Fitting a nanobody to a Pontibacter DUF4296 protein

The surface this nanobody covers is built from helices, with aromatic and aliphatic side chains lying beside acidic ones. It belongs to a DUF4296 domain-containing protein from Pontibacter, and the sequence here may be just one domain.

Target: MVPQEKMVRILADVHTAEAIIETSVIYPDTSLMVFNREQEEILKKHGVSKEDFRTSYRYYLDNLREMDKLYEIIVDTLSVRESKAQAAGSSEQQ

Starting nanobody: DVQLQASGGGSVQAGGSLRLSCVASQNISSFYYIGWYRQVPGSQRERVALIIFGLISYAGSVEGRFTISRDNAKNSIYLQMNNLKPEDSAVYYCRAFLKRSYWGQGTQVTVSS

The two are predicted to dock like this:
């Protein structure tokens, strides 16, 4: 199970990159998610395997309250990113 | 202050089809996710189908039988339910997330054997 904080960072990166996890309508669940090159690089950046990400993502899809908590944080994270280039990567401010 | 109104439920025999509709009071293209959940008495609501990240995610129990779709011009999503089974009987709710989650009122689906 990937920690919530790391899931937030991964999913915020996915949204920022405008990358979409395009599974060729692959269901019933996220176990067959196909990752494009950019998404694979995001997972590697955070040290998360595809399988661990799929397991954690399915947990959120099946747990309403945890999904809402996750997305509240993701929305806040994306809003902060738009307001300023803050995060570890934006410390050039010197 | 998002309003969601679900409709289209009813009674059908096993193997039949129904199409649910959910109309939002505002532009659905702004939502981070939107989709369908269902609940039988005494159980928690469970995911049926979600549009999230531009992806569609289905519960395994409805795979290949249900299709979610959206019509942005009508601020609506739909759930086409084919090959219905008695275990699909539930109250179906639409749900959306903008800055917080919102629920529609339920619509009853009853599948008789």
């Amino acid at each position: 199970m990937v920690p919530q904080e790391k899931m937030v960072r991964i999913l915020a990166d996915v949204h920022t990159a405008e990358a979409i996890i395009e599974t060729s309508v692959i269901y019933p669940d996220t176990s067959l998610m196909v990752f494009n090159r950019e998404q694979e690089e995001i997972l590697k950046k955070h040290g998360v395997s595809k399988e661990d990400f799929r397991t954690s993502y399915r947990y959120y899809l099946d747990n309403l309250r945890e999904m809402d908590k996750l997305y509240e944080i993701i929305v806040d994270t994306l809003s902060v990113r738009e307001s300023k280039a803050q995060a570890a990567g934006s410390s050039e401010q010197q | 202050d998002v309003q969601l109104q679900a409709s289209g439920g009813g009674s059908v025999q096993a193997g039949g089809s129904l199409r649910l509709s959910c109309v939002a009071s505002q532009n659905i293209s702004s939502f981070y996710y939107i989709g369908w959940y269902r609940q039988v008495p005494g159980s928690q609501r469970e995911r049926v189908a979600l549009i999230i990240f531009g992806l569609i995610s289905y519960a395994g129990s409805v795979e290949g039988r249900f299709t979610i779709s959206r019509d942005n011009a009508k601020n609506s999503i739909y759930l086409q339910m084919n090959n219905l089974k008695p275990e699909d009987s539930a109250v179906y709710y639409c749900r959306a997330f903008l800055k917080r989650s919102y629920w529609g009122q339920g619509t009853q689906v009853t599948v008789s054997s």

Every structure and every change in binding below comes from computation, not measurement. Numbering runs sequentially along each chain, without an antibody scheme, and residues are the binder's unless marked as the target's.

At the start, Y32 and Y33 in CDR1, I52 and F53 in CDR2, and F97 in CDR3 surround target Y71. Y33, R95 and S101 make polar contacts with target D68. In the framework, Y37 and W103 cover target L64, while R47 pairs with target D62. Each step edits the running best, initially this design.

Problem: What does Y32F/F53D, spanning CDR1 and CDR2, do?

Solution: Predicted binding is reduced, and the start is kept. F53 had rested against target L11, H15, Y57 and Y71, and the variant cannot be placed reliably. A carboxylate may be costly in such nonpolar company, though Y32 also loses its hydroxyl.

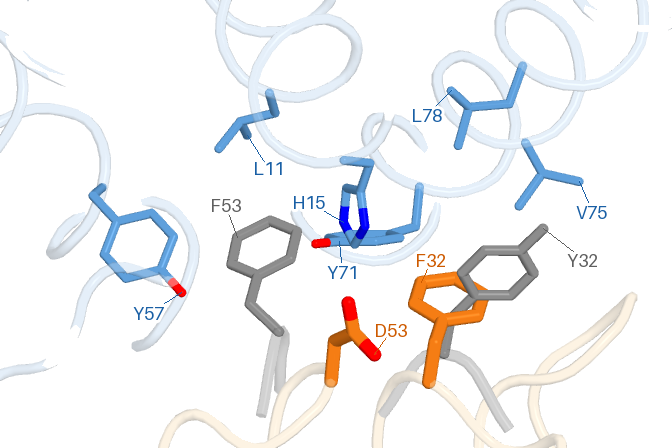
Y32F/F53D laid onto the earlier pose near target L11, H15, Y71 and V75, with old side chains gray, new ones orange and target residues blue. Here and below, any dashes link polar atoms that lie close in one sampled model; the text counts only contacts that most of the models share.

Problem: How does Y32F/G54R/K99R, one edit in each CDR, fare?

Solution: Computed binding goes up, and this becomes the running best. Where G54 had no stable contact, R54 lies against target F35 and forms a salt bridge with target E18. The binder shifts, F32 adds target H15, and position 99 still has no steady partner. The new charge pair is a plausible cause, but it is not isolated.

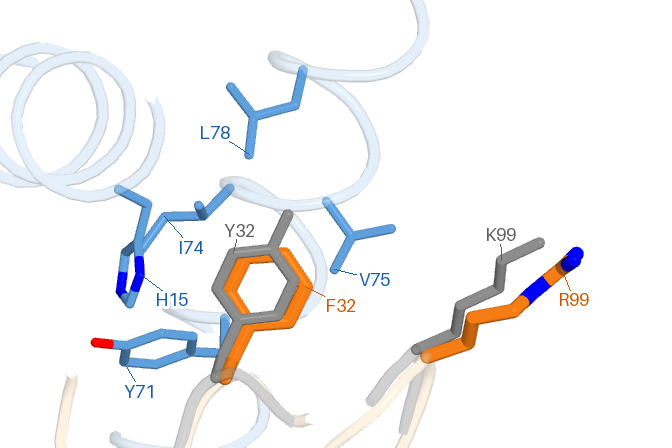
Y32F and K99R, with the old binder laid onto the new pose, and target H15, Y71, V75 and L78.

Problem: What happens with Y33W/F97V, which enlarges a CDR1 ring and removes one from CDR3?

Solution: Predicted binding is far weaker, so both edits are dropped. Y33 had hydrogen-bonded to target D68, and F97 had covered target Y71, E72 and V75. No dependable structure emerges, but tryptophan lacks that hydroxyl and valine has less reach.

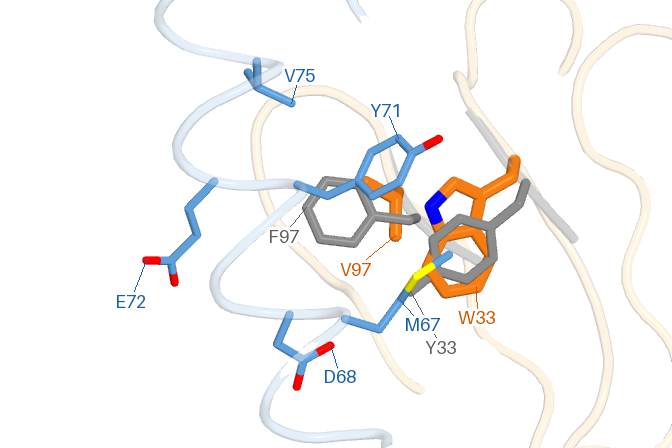
Y33W/F97V beside target M67, D68, Y71, E72 and V75.

Problem: And S29Y/F97L, in the same two loops?

Solution: The pair is computed to be strongly unfavorable and is discarded. S29 had only grazed target E22, and the new binding geometry is uncertain. Either extra bulk there or losing the ring against target Y71 could be responsible.

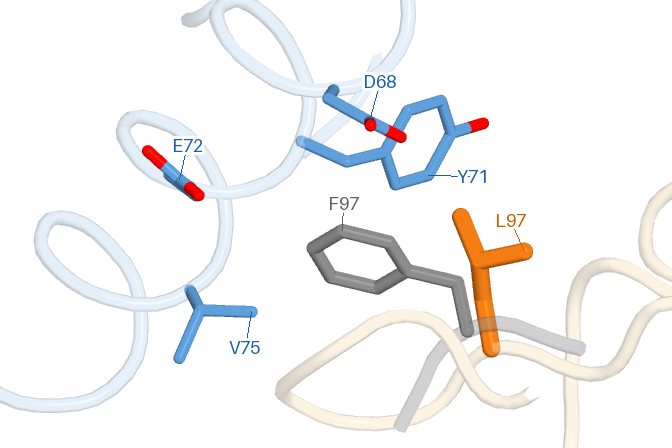
F97L laid onto the earlier pose, with target D68, Y71, E72 and V75.

Problem: What follows from I52Y/L98V, in CDR2 and CDR3?

Solution: Computed binding goes down, and the running best stands. Y52 keeps isoleucine's contact with target Y57 and adds target L61, while position 98 still just brushes target V75. These contacts do not explain the loss.

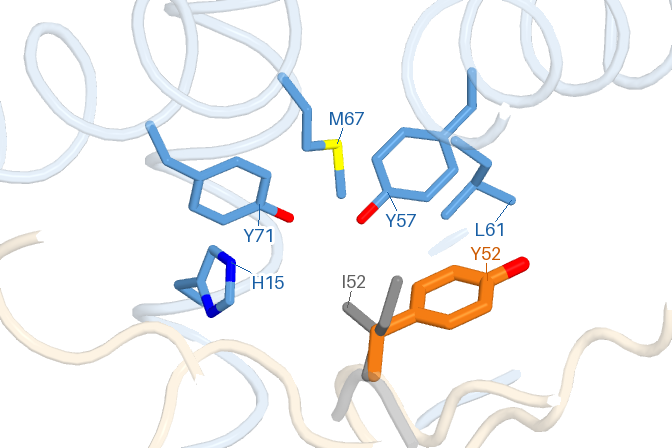
I52Y among target Y57, L61, M67 and Y71.

Problem: Suppose CDR1 loses a ring and CDR2 swaps cations: how does Y33L/R54K do?

Solution: It is less likely to bind, by the model, and is set aside. Its placement is unresolved. Leucine cannot reproduce the hydrogen bond to target D68, and lysine, though positive, may fit target E18 and F35 less well than arginine's flat guanidinium.

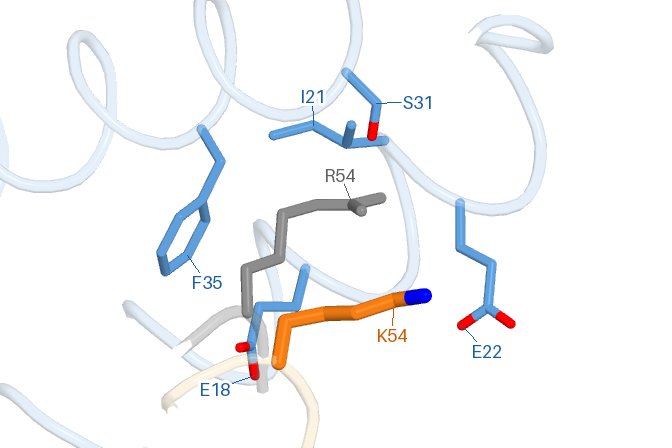
R54K near target E18, E22, S31 and F35.

Problem: What comes of F53E/S57V/R95Y, across CDR2 and CDR3?

Solution: Predicted binding is weaker, and nothing carries forward. F53 had touched target L11, V14, H15, E18 and F35, whereas E53 merely skims the histidine. Y95 replaces a salt bridge to target D68 with a hydrogen bond, and as the binder moves, R54 loses its salt bridge to target E18. Together these losses probably outweigh V57's new packing against target I26, P28 and L61.

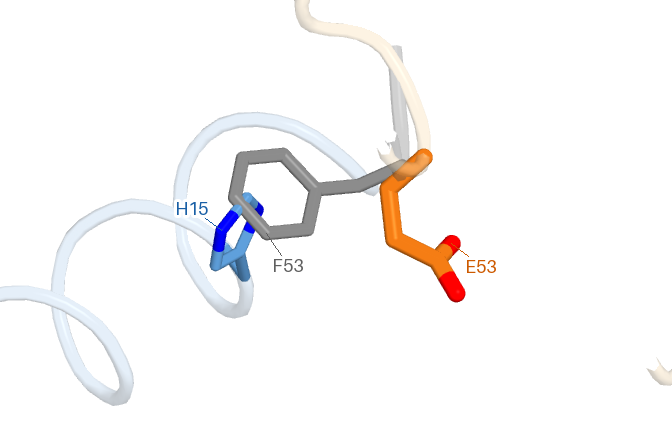
F53E beside target H15, with the old binder laid onto the new pose.

Problem: How do CDR1 and CDR3 take Y33W/F97L?

Solution: Predicted binding is reduced, leaving the running best in place. W33 still meets target M67 and Y71 but loses the bond to target D68. L97 retains target Y71 while giving up target E72 and V75. The drop is smaller than with Y33W/F97V, suggesting that leucine replaces the ring better than valine.

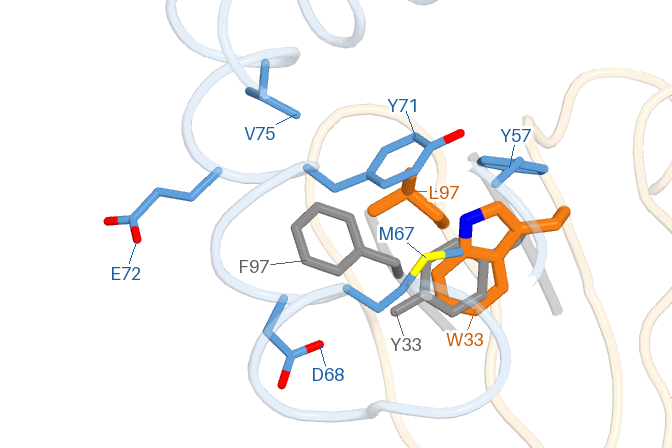
Y33W/F97L with target M67, D68, Y71, E72 and V75.

Problem: What about I52L/F97K, an isomer in CDR2 and a charge in CDR3?

Solution: Predicted binding is about unchanged, and the edits are not adopted. The binder repositions, with residue 52 moving from target Y57 to target M67 and Y71, and K97 lying against target D68. Y33 loses its hydrogen bond, while F53 gains target Y71 and L78. Gains seem to offset losses, so a ring at 97 is not indispensable.

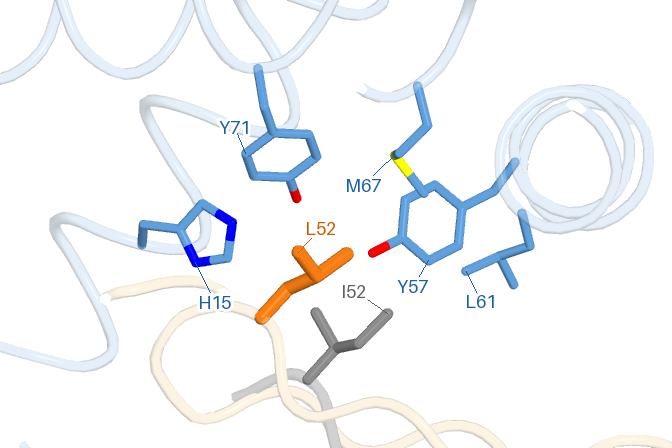
I52L among target Y57, L61, M67 and Y71.

Problem: Where does F32Y/L50Y, with tyrosines in CDR1 and CDR2, lead?

Solution: Computed binding goes down sharply, and the pair is dropped. L50 had only lightly touched target L61, and the variant has no trustworthy placement. Because Y32 restores the starting residue, crowding at 50 is the likelier, though unproven, cause.

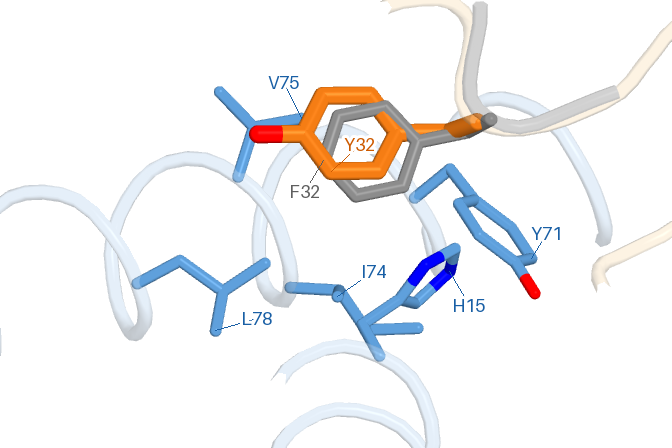
F32Y beside target H15, Y71, V75 and L78.

Problem: Within CDR2, what is the effect of F53A/L55M?

Solution: Predicted binding is improved, making this the running best. A53 gives up target L11, V14 and H15 but keeps target E18 and F35. L55 had no lasting contact, whereas M55 reaches target F35, Q39, F53 and Y57. Flexible methionine suits such an aromatic patch, and the smaller neighbor may help it get there.

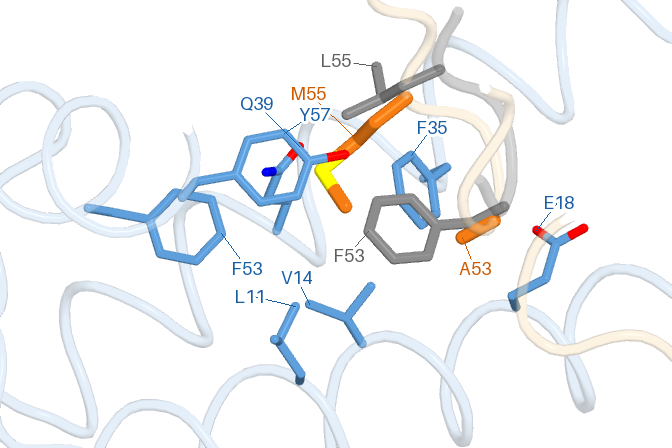
F53A/L55M with target E18, F35, Q39, F53 and Y57.

Problem: How does A53V/F97L, in CDR2 and CDR3, compare?

Solution: The model makes it much less likely to bind, so it is discarded. A53 had sat against target E18 and F35, and F97 against target D68, Y71 and E72. No clear arrangement replaces these. F97L has accompanied losses before, so valine's share is unknown.

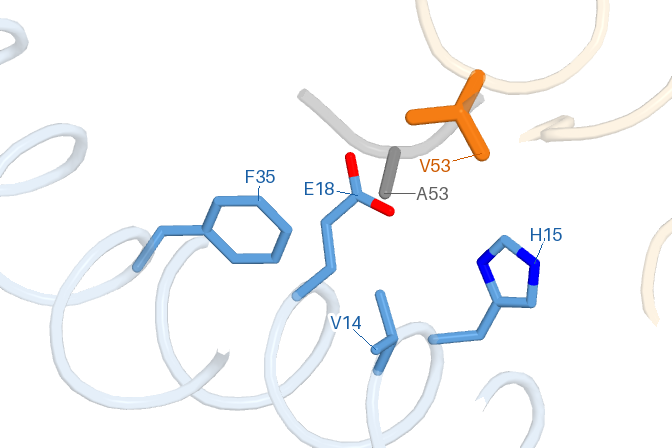
A53V near target V14, H15, E18 and F35.

Problem: What if both CDR1 rings at the interface are replaced, as in F32E/Y33L?

Solution: This is computed to be unfavorable and is not kept. E32 loses target L78 and puts a charge beside target Y71 and V75. L33 holds target M67 but loses target Y71 and the bond to target D68. Poorer coverage of this helix is a reasonable explanation.

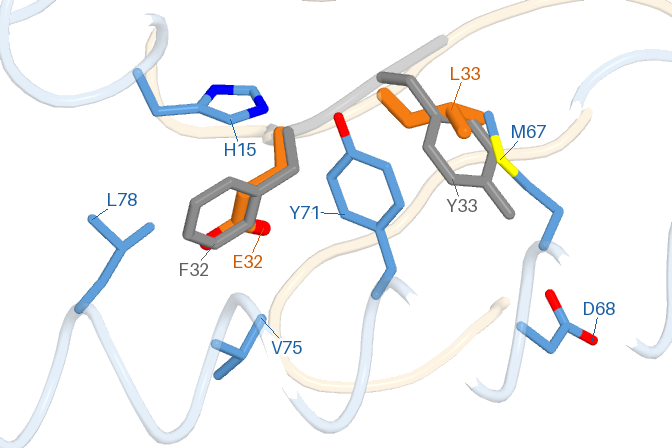
F32E/Y33L beside target M67, D68, Y71, V75 and L78.

Problem: What does I52S/R54G/F97V, shortening side chains in CDR2 and CDR3, bring?

Solution: Predicted binding is greatly reduced, and the running best stays. R54 had formed salt bridges with target E18 and E22 and a hydrogen bond with target S31, which glycine has no side chain to supply. I52 and F97 also lose nonpolar bulk. The complex is too uncertain to show new contacts, and the edits cannot be separated.

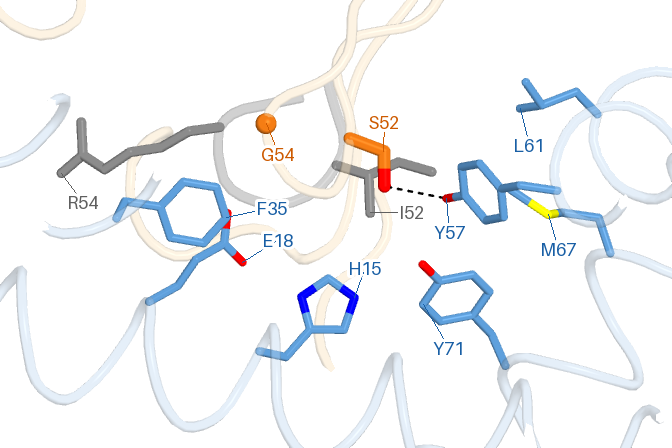
R54G and I52S with target E18, F35, Y57 and M67.

Problem: How does the design respond to Y33F/S101N, removing hydroxyls from CDR1 and CDR3?

Solution: Computed binding holds roughly level, and the running best is retained. F33 still rests on target M67 and Y71, but neither new residue hydrogen-bonds to target D68. Those neutral bonds apparently add little here, perhaps because R95 already pairs with that acid.

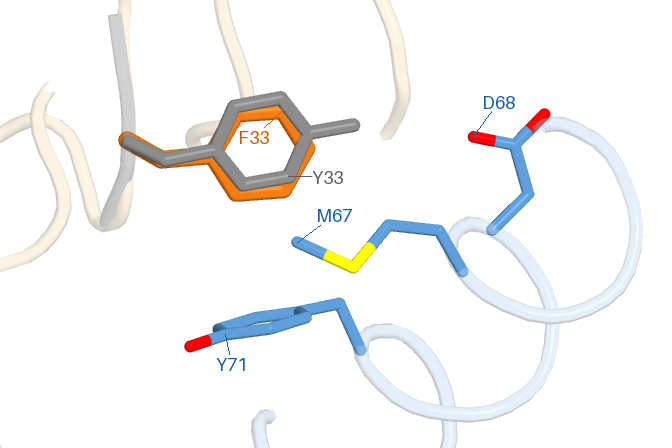
Y33F beside target M67, D68 and Y71.

Problem: What results from F32Y/Y33R in CDR1?

Solution: Predicted binding is stronger, and both edits enter the running best. Y32 covers target H15, Y71, V75 and L78, as phenylalanine did. R33 keeps target M67 and Y71 and turns the hydrogen bond with target D68 into a salt bridge, although S101 loses its own bond there. Arginine's combination of packing and charge is the likely benefit, but it is not tested alone.

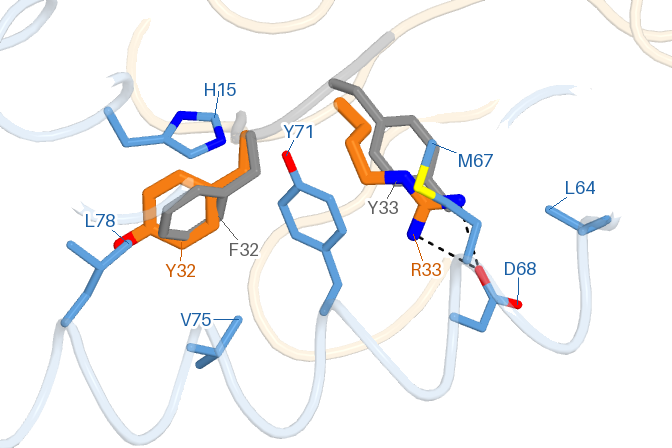
F32Y/Y33R with target H15, M67, D68, Y71, V75 and L78.

Problem: Which way does R33F/A53G, in CDR1 and CDR2, go?

Solution: Computed binding falls, so R33 and A53 stay. F33 preserves the packing but loses the salt bridge to target D68. G53 scarcely reaches target E18, and M55 slips away from target F35 and F53. Both the missing charge and a looser CDR2 could contribute.

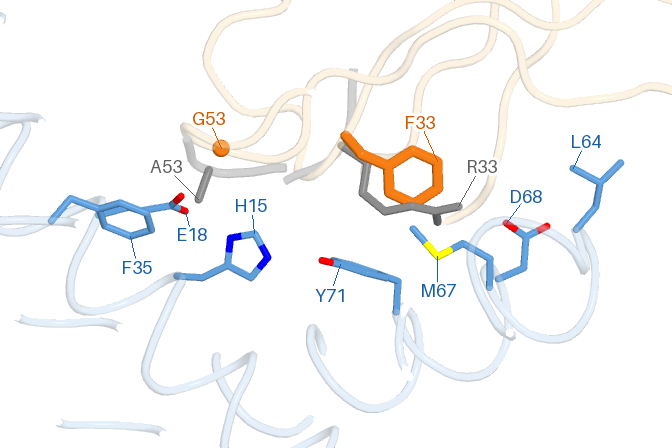
R33F/A53G near target E18, F35, M67, D68 and Y71.

Problem: What does Y32G/L98I do to CDR1 and CDR3?

Solution: It is computed to be highly unfavorable and is rejected. G32 keeps none of tyrosine's contacts with target H15, Y71, V75 and L78, and R33 loses target M67. I98 gives up only a glancing touch on target V75, so the missing ring probably matters more.

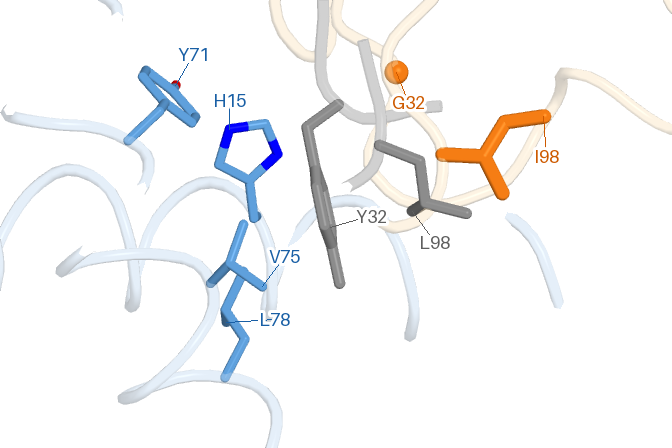
Y32G/L98I with target H15, Y71, V75 and L78.

The overall best comes from the F32Y/Y33R step. It differs from the start by Y33R/F53A/G54R/L55M/K99R, has a confidently modelled interface, and is predicted to bind far better.

Final nanobody: DVQLQASGGGSVQAGGSLRLSCVASQNISSFYRIGWYRQVPGSQRERVALIIARMISYAGSVEGRFTISRDNAKNSIYLQMNNLKPEDSAVYYCRAFLRRSYWGQGTQVTVSS

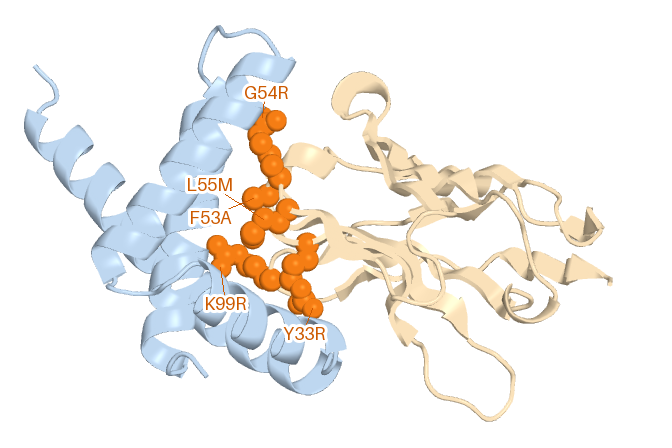
The whole final complex, with the target pale blue, the binder pale orange and side chains that differ from the start as orange spheres.

What, then, does this target want? The predictions favor nonpolar cover for its helices and arginines facing its acids. That means an aromatic ring at 32 over target Y71, V75 and L78, arginines at 33 and 95 beside target D68, and arginine at 54 for target E18 and E22. They also favor alanine at 53 together with methionine at 55, which reaches the patch around target F35 and Y57. Isoleucine at 52 and phenylalanine at 97 remain sound choices, while Y37 and R47, never edited, hold target L64, L61 and D62.

Because the edits come in groups, the cautions are inferences too. The predictions disfavor acids at 32 or 53, glycine at 32, 53 or 54, leucine or tryptophan at 33, tyrosine at 50 or 52, and valine or leucine at 97.